# Computed edits to a minibinder on an oxidized purine nucleotide hydrolase

## The covered surface

The binder covered a surface built from a glycine-rich loop with a basic, aromatic rim, a neighboring strand edge, and a shallow pocket lined by strands and one helix. The target was the oxidized purine nucleoside triphosphate hydrolase from a member of the DPANN group, an enzyme type that clears damaged nucleotides from the cellular pool. The binder was a 69-residue minibinder with three helices and an extended C-terminal tail. Everything reported here was calculated: the structures are models, the outcomes come from a model's scoring of the interface, and neither was tested by experiment.

Target sequence: MDRPTKQATLCVICNEDEILLAMKKRGFGVGKYNGFGGKVNPGETIEEAVVRELEEESGLCAKVEDVQKVAELDFYFPYKPEWDQTVHVYLVRKYSGVPHETDEMAFEWFTRDTIPYDRMWDDDKYWLPLVLAGKKVEATFIFKEVQGESRVDYKDIKLKE

Starting binder sequence: QDSPEEVEGARQEMLAFIAEVAKKAGPLYAAAYESSVEWIRKAKSVKKAIKLAKEFLNDVLNPPNPGSV

In silico complex, binder last:
């Protein structure tokens, strides 16, 4: 099976014991908590895309040298193959600015024990705890569709160092 | 400046539009559709109603990545 051709970014803002997540107030993914990210533009490095998407979505500014790669996730959607993609995951601990709630987006800090996995994409509970514990992850997730929701059907998670 | 009749007309036209898009898009977009309906019903201008409907269409055509906004 060939790896997905679409490349995307995801970053999670971290302070000492907390992470920052965003919740969309409307649109696709409404009511789910997410990190920040998007597609990699032509001519852009993955780290450049991380920083650009972070600022666009949150107003937070980080330098490419201050983002830490922690995972690489291959996602497959047999029921929606055009969604297949590789997501490059970064932690960002050094940044400036403060996010401000809008009618489109809310922002909330969570401790590790309060992360709302039941209101996030179904894969997050399998890899996010590992990277927050300081591990590096390479994973494959295959999703199935259940009543309009995507749920993990298969996972292969490898710890790297 | 939009009259109340113009705003309500735009709301109804945009609700009909996104209902047609959602029917073709299927159940993966049902929650997005329902939220867009709620926001369009509250739109206070023709521009806002149209913007919200275009946002829904764009979500169907170019959805966000898993795990990101």
């Amino acid at each position: 099976m060939d790896r997905p051709t679409k490349q995307a970014t995801l970053c999670v803002i971290c302070n000492e014991d907390e992470i920052l997540l965003a919740m969309k107030k409307r649109g696709f993914g409404v009511g789910k908590y997410n990190g920040f990210g998007g597609k990699v533009n032509p001519g852009e490095t993955i780290e450049e895309a991380v920083v650009r998407e972070l600022e666009e979505e949150s107003g937070l500014c980080a330098k490419v040298e201050d983002v830490q790669k922690v995972a690489e996730l291959d996602f497959y959607f047999p029921y929606k193959p055009e969604w297949d993609q590789t997501v490059h995951v970064y932690l960002v601990r050094k940044y400036s600015g403060v996010p401000h709630e809008t009618d489109e987006m809310a922002f909330e800090w969570f401790t590790r024990d309060t992360i709302p996995y039941d209101r996030m994409w179904d894969d997050d509970k399998y890899w996010l705890p590992l990277v927050l514990a300081g591990k590096k992850v390479e994973a494959t997730f295959i999703f199935k569709e259940v009543q309009g929701e995507s749920r993990v059907d298969y996972k292969d998670i490898k710890l790297k160092e | 400046q939009d009259s109340p009749e113009e705003v309500e007309g735009a709301r109804q036209e945009m609700l009909a539009f996104i209902a047609e898009v959602a029917k073709k898009a299927g159940p993966l977009y049902a929650a997005a559709y329902e939220s867009s309906v709620e926001w369009i019903r509250k739109a206070k201008s023709v521009k806002k109603a149209i913007k919200l409907a275009k946002e829904f269409l764009n979500d169907v055509l170019n959805p966000p990545n898993p795990g990101s906004v």

In the starting model, binder helices 2 and 3 lay over target residues Arg26, Gly27 and Phe28, with target Asp103 and Glu104 close by. The loop before helix 2 placed binder Leu28 and Tyr29 near target Trp83. The binder's tail, from Pro63 to Val69, ran past target Phe28, Trp83 and Phe75 to the strand at Gly35, where its last residue, Val69, entered a pocket formed by target Ala22, Lys24, Asn34, Glu57 and Met105. Each mutant below was compared with the reference, meaning the best design up to that point; the starting design was the first reference.

## The helices over the Arg26 loop

The first mutant carried L52M, an edit in binder helix 3. Leu52 rested against target Arg26. Predicted affinity was about the same as the reference's, and the reference was kept. Met52 still lay on Arg26, so one flexible nonpolar side chain had probably stood in for another. Nearby, binder Ser35 lost its hydrogen bond to the backbone of Gly27, while Pro64 gained contacts with target Trp83, Gln85 and Trp121.

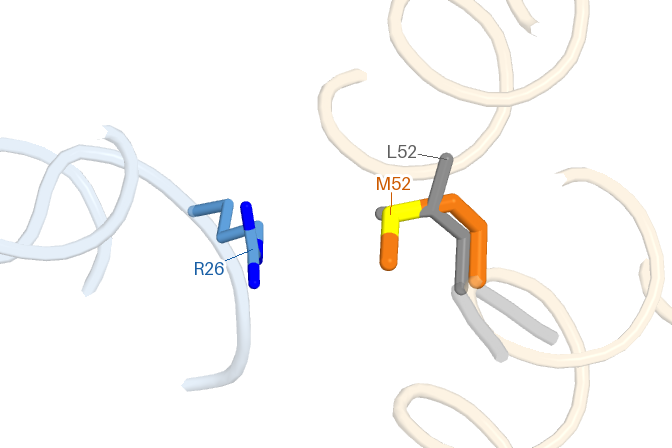
Close-up of L52M, with the old side chain in gray, the new one in orange and target Arg26 in blue. Here and below, any dashes link polar atoms that lie close in one sampled model; the discussion ignores those that don't recur across predictions.

The next edit, A32V, was in binder helix 2, where Ala32 sat against target Gly27. The mutant was a poorer predicted binder, and Ala32 was retained. Val32 touched both Gly27 and Phe28, yet Ser35 again lost its hydrogen bond to the Gly27 backbone and binder Lys51 lost a salt bridge with target Glu104. The likely reason is size: the added bulk may have fitted poorly against the loop.

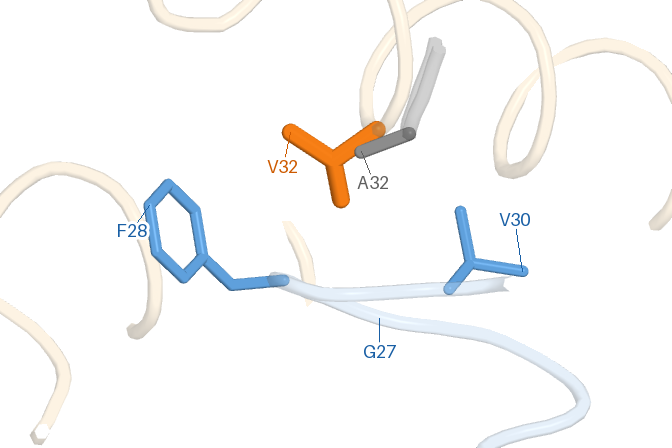
Close-up of A32V beside target residues Gly27, Phe28 and Val30.

## The C-terminal tail

S68A changed the tail's second-to-last residue. Ser68 lay against target Phe36 and Gly37. This edit was predicted to strengthen binding, and the mutant became the new reference, carrying Ala68 forward. Ala68 kept its contact with Gly37, and the neighboring Val69 now reached Phe36. Some contacts were lost elsewhere, including the salt bridge between binder Lys51 and target Glu104. Removing a polar hydroxyl from a spot where no hydrogen bond was seen for it may have helped.

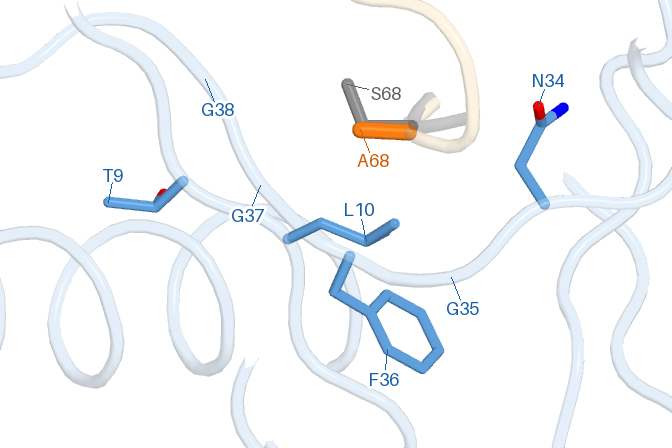
Close-up of S68A, with target residues Thr9, Leu10, Asn34, Gly35, Phe36, Gly37 and Gly38 drawn.

P64L altered the stretch of tail that crossed the target's aromatic residues. In the reference, Pro64 touched target Phe28, Trp83 and Trp121, and its backbone made a hydrogen bond to Gln85. The mutant was predicted to bind less well, so Pro64 stayed. Leu64 was left with only marginal contact with Gln85. The loss of the aromatic contacts and the backbone hydrogen bond probably accounts for the result; a nonpolar side chain alone did not preserve them.

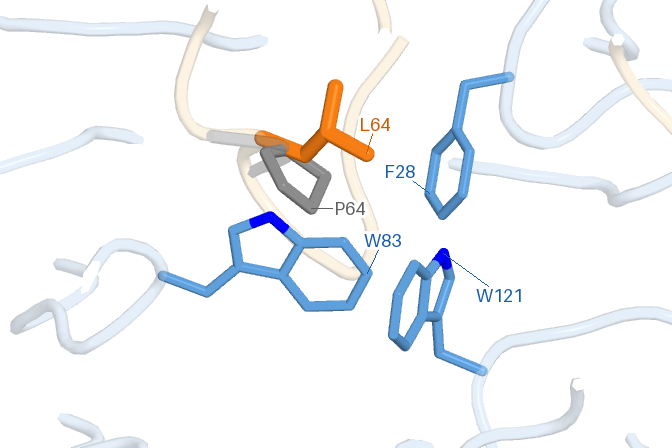
Close-up of P64L near target residues Phe28, Trp83 and Trp121.

V69I enlarged the tail's final side chain. Val69 occupied the pocket of target Ala22, Lys24, Asn34, Phe36, Glu57 and Met105, and its backbone paired with that of Gly35. The edit left predicted affinity essentially where it was, and Val69 remained in the reference. Ile69 kept all of those contacts, along with the backbone hydrogen bond, and added Met23. The pocket apparently accepted the slightly larger nonpolar group without a computed benefit.

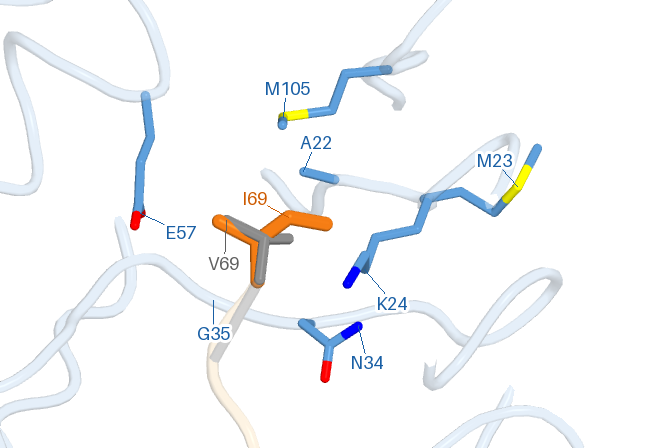
Close-up of V69I in the pocket formed by target residues Ala22, Met23, Lys24, Asn34, Gly35, Glu57 and Met105.

## Trp39 and the tail beside Gly37

W39D replaced a large aromatic residue in binder helix 2 with a small acidic one. Trp39 had lain across target Arg26 and Asp103. Predicted affinity decreased, and Trp39 was kept. Asp39 formed a salt bridge with Arg26, but the broad contact of the indole was gone, binder Leu52 came away from Arg26, and binder Lys48 lost its salt bridge with Asp103. It seems that one new charge pair did not make up for the lost aromatic surface.

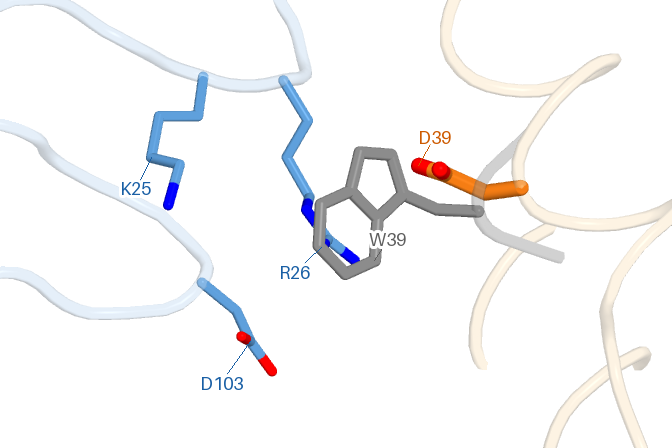
Close-up of W39D, with target residues Lys25, Arg26 and Asp103 drawn.

A68L returned to the tail position now held by alanine, which rested on target Gly37. The mutant was a poorer predicted binder than the reference, which kept Ala68. Leu68 reached more of the target, touching Leu10, Gly37 and Gly38, but Val69 lost its contacts with Ala22 and Lys24 in the pocket. A plausible reading is that the larger side chain gained its own contacts at the expense of its neighbor's.

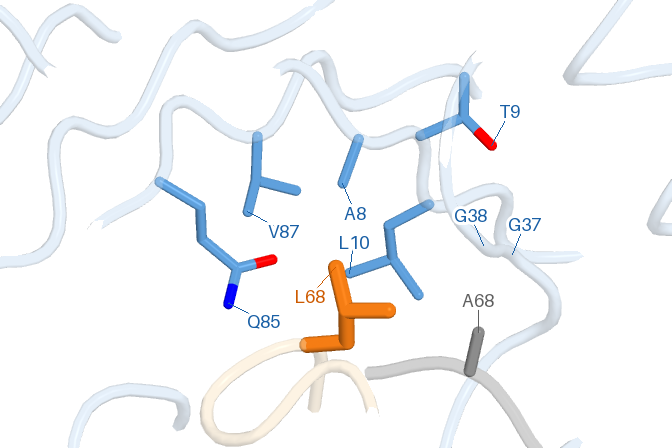
Close-up of A68L, with the old binder laid onto the new pose and target residues Ala8, Thr9, Leu10, Gly37, Gly38, Gln85 and Val87 drawn.

## The second helix around Gly27 and Arg26

Ser35 lay on the same side of binder helix 2 as Ala32, and in the reference it touched target Val30. S35L exchanged it for a larger, nonpolar residue. This edit was predicted to weaken binding, and Ser35 was retained. Leu35 still met Val30, and no other contact changed, so the contacts alone do not explain the drop. Excess bulk is a possible cause.

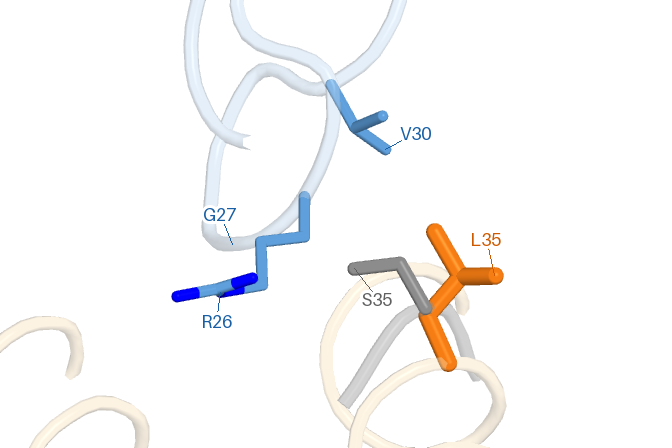
Close-up of S35L near target residues Arg26, Gly27 and Val30.

S35W placed a still larger, aromatic side chain at the same position, again replacing a serine in contact with Val30. Predicted affinity fell by a large margin, and serine stayed in place. Trp35 also kept the Val30 contact, and binder Asp59 moved against target Gly27. Since leucine was worse and tryptophan far worse, size is the simplest explanation, though the contacts do not prove it.

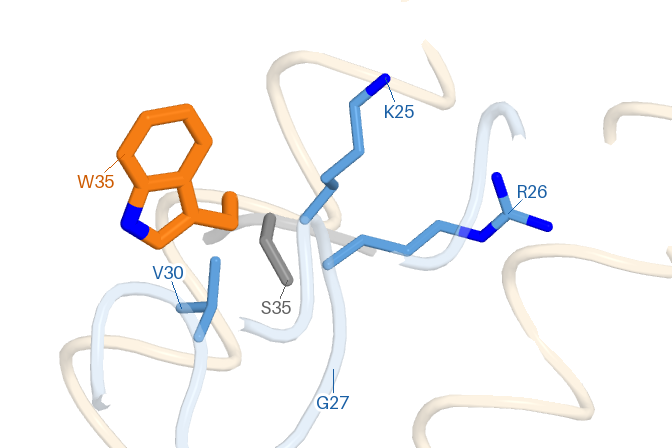
Close-up of S35W near target residues Lys25, Arg26, Gly27 and Val30.

A32Y brought a second, larger replacement to Ala32, which in this reference touched both Gly27 and Phe28 of the target. The mutant was a far poorer predicted binder, so alanine was kept. Tyr32 touched the same two residues. Around it, however, binder Asp59 lost its hydrogen bond to the Phe28 backbone, and Lys48 lost its salt bridge with Asp103. Together with the smaller drop for valine, this suggests that the position had little room for added size.

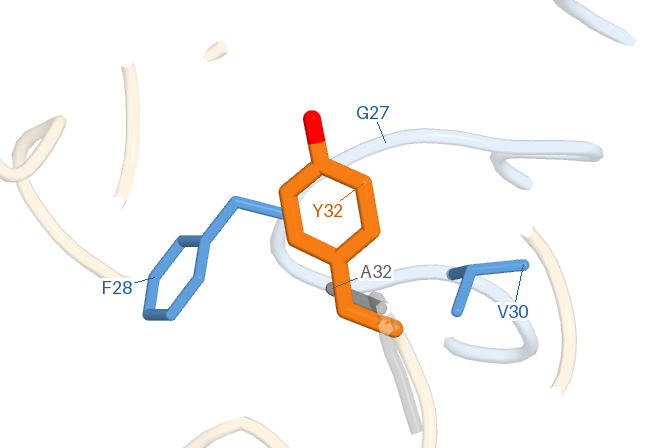
Close-up of A32Y beside target residues Gly27, Phe28 and Val30.

E55V, in the facing part of binder helix 3, removed an acidic residue. Glu55 formed a salt bridge with target Arg26, although it also lay near the like-charged Glu104. The mutant was predicted to bind less well, and Glu55 stayed. Val55 only grazed Arg26 and Gly27, and binder Trp39 no longer touched Asp103. Losing the charge pair with Arg26 probably cost more than relief from Glu104 returned.

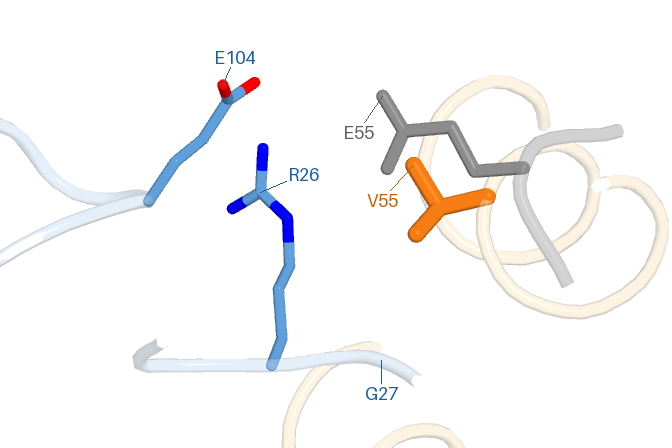
Close-up of E55V, with target residues Arg26, Gly27 and Glu104 drawn.

S36M changed the residue next to Ser35. Ser36 had no lasting contact with the target. Predicted affinity increased, and the mutant became the new reference, now carrying both S68A and S36M. Met36 lay against Arg26 and Gly27, and Glu55 also came into closer contact with Arg26. The long nonpolar side chain probably added useful contact where serine had been too short to reach.

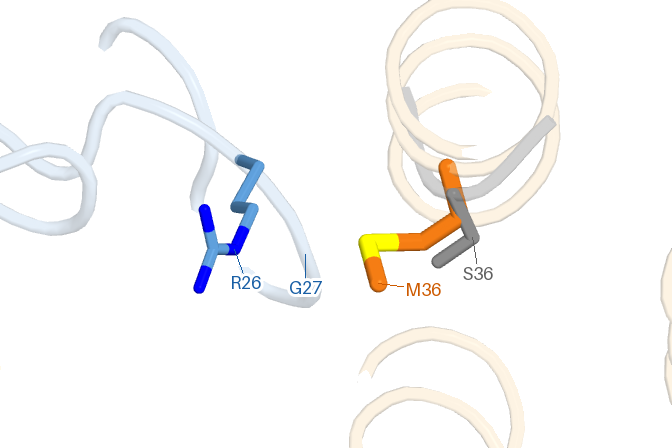
Close-up of S36M beside target residues Arg26 and Gly27.

## The first helix

V7I was an edit in binder helix 1, where Val7 made no lasting contact with the target. The mutant was predicted to bind about as well as the reference, which was left unchanged. Ile7 did not reach the target either. Val69 lost its contact with Ala22 in this model, but with no change in the outcome. A small nonpolar swap away from the interface would be expected to matter little.

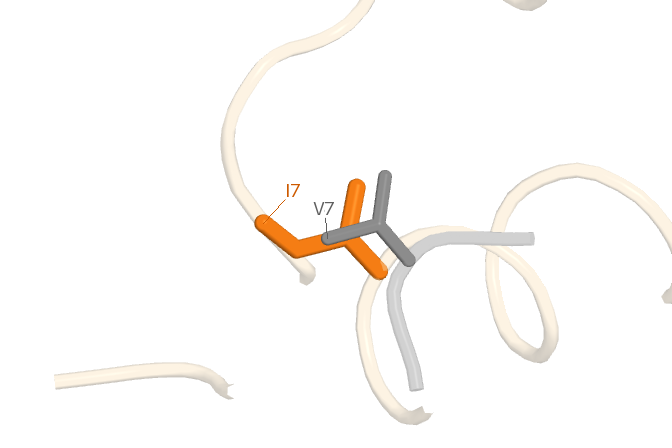
Close-up of V7I, where no target residue was close enough to be drawn.

M14Q, also in helix 1, replaced a nonpolar residue with a polar one, again at a position without lasting target contact. Predicted affinity did not change appreciably, and Met14 was kept. Gln14 remained clear of the target. A hydrogen bond appeared between binder Tyr29 and target Trp83, but it brought no evident gain.

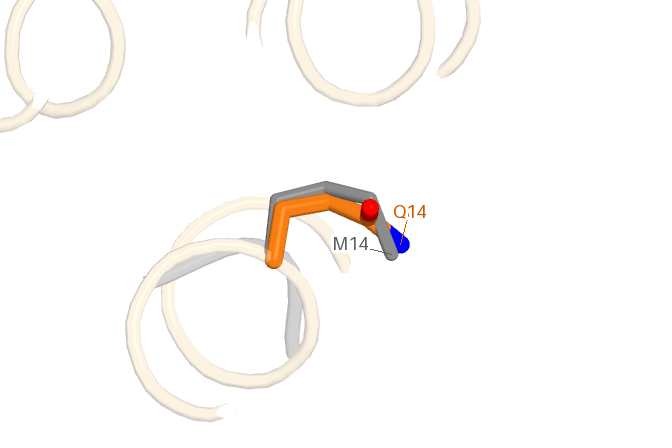
Close-up of M14Q, where no target residue was close enough to be drawn.

## The third helix

K48E reversed a charge in binder helix 3. Lys48 formed a salt bridge with target Asp103 but also sat close to Arg26, which carries the same charge. The mutant was a better predicted binder and became the reference, adding K48E to S68A and S36M. Glu48 made no lasting contact with the target, and the salt bridge with Asp103 was gone. Relief of the repulsion between Lys48 and Arg26 is a likely reason.

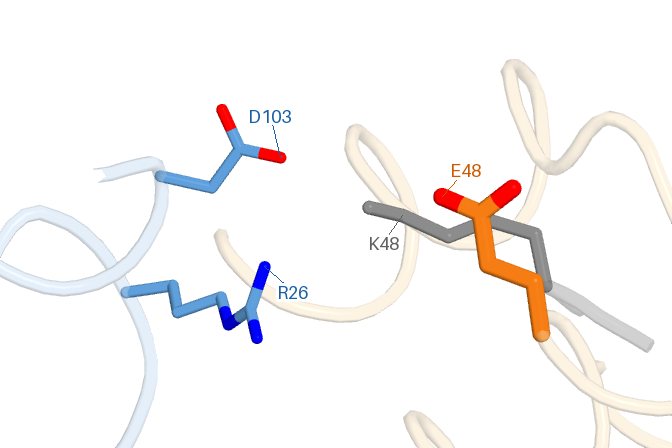
Close-up of K48E near target residues Arg26 and Asp103.

D59L changed a residue further along the same helix. Asp59 lay against target Phe28, and its side chain formed a hydrogen bond to that residue's backbone. The edit was predicted to weaken binding severely, and Asp59 was retained. Leu59 touched Phe28 and Gly27, but it could not replace the hydrogen bond. Losing that polar interaction is the most direct explanation for the drop.

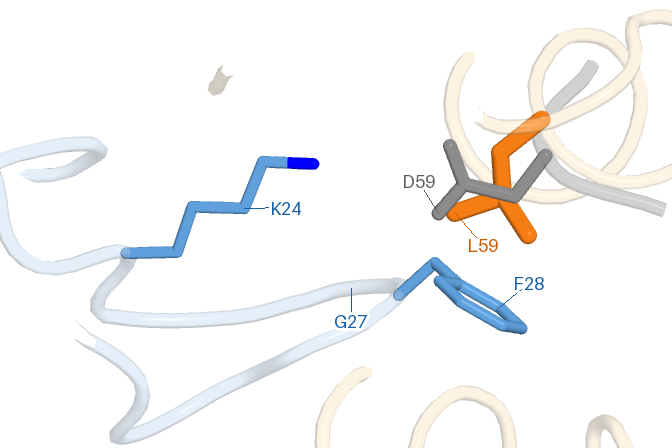
Close-up of D59L, with target residues Lys24, Gly27 and Phe28 drawn.

## The complete interface

The best design overall was the K48E mutant, which combined S68A, S36M and K48E. It was predicted to bind far better than the starting design, and its modelled interface was confident.

Final binder sequence: QDSPEEVEGARQEMLAFIAEVAKKAGPLYAAAYESMVEWIRKAKSVKEAIKLAKEFLNDVLNPPNPGAV

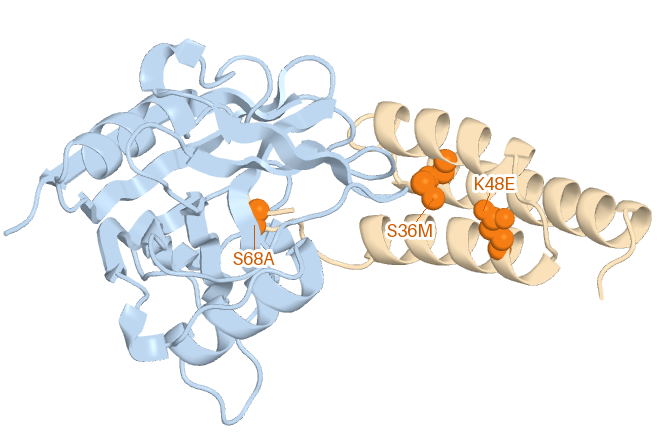
The whole final complex, with the target in pale blue, the binder in pale orange, and the side chains that differ from the start shown as orange spheres.

## What this target wants from a binder

Around target Arg26, the predictions favored a mixed surface: an acid at position 55 to pair with its charge, a broad aromatic at 39, and a flexible nonpolar residue at 36. Leucine and methionine served about equally at 52. Lysine at 48 is best avoided, since glutamate was predicted to do better there even without a lasting contact of its own.

Beside Gly27, Phe28 and Val30, the predictions favored small residues: alanine at 32 and serine at 35. Every larger side chain tried at either position was predicted to weaken binding, and the largest did so most. At 59, aspartate's hydrogen bond to the Phe28 backbone appeared to be worth more than added nonpolar contact.

Along the tail, the predictions favored proline at 64, against the target's aromatic residues, and alanine at 68, where serine and leucine both ranked lower. The pocket at the tail's end accepted either valine or isoleucine at 69. Binder residues Leu28, Tyr29, Pro63, Asn65, Pro66 and Gly67 also met the target, but they were never varied, so their importance remains open. The edits tried in helix 1, away from the target, made little predicted difference.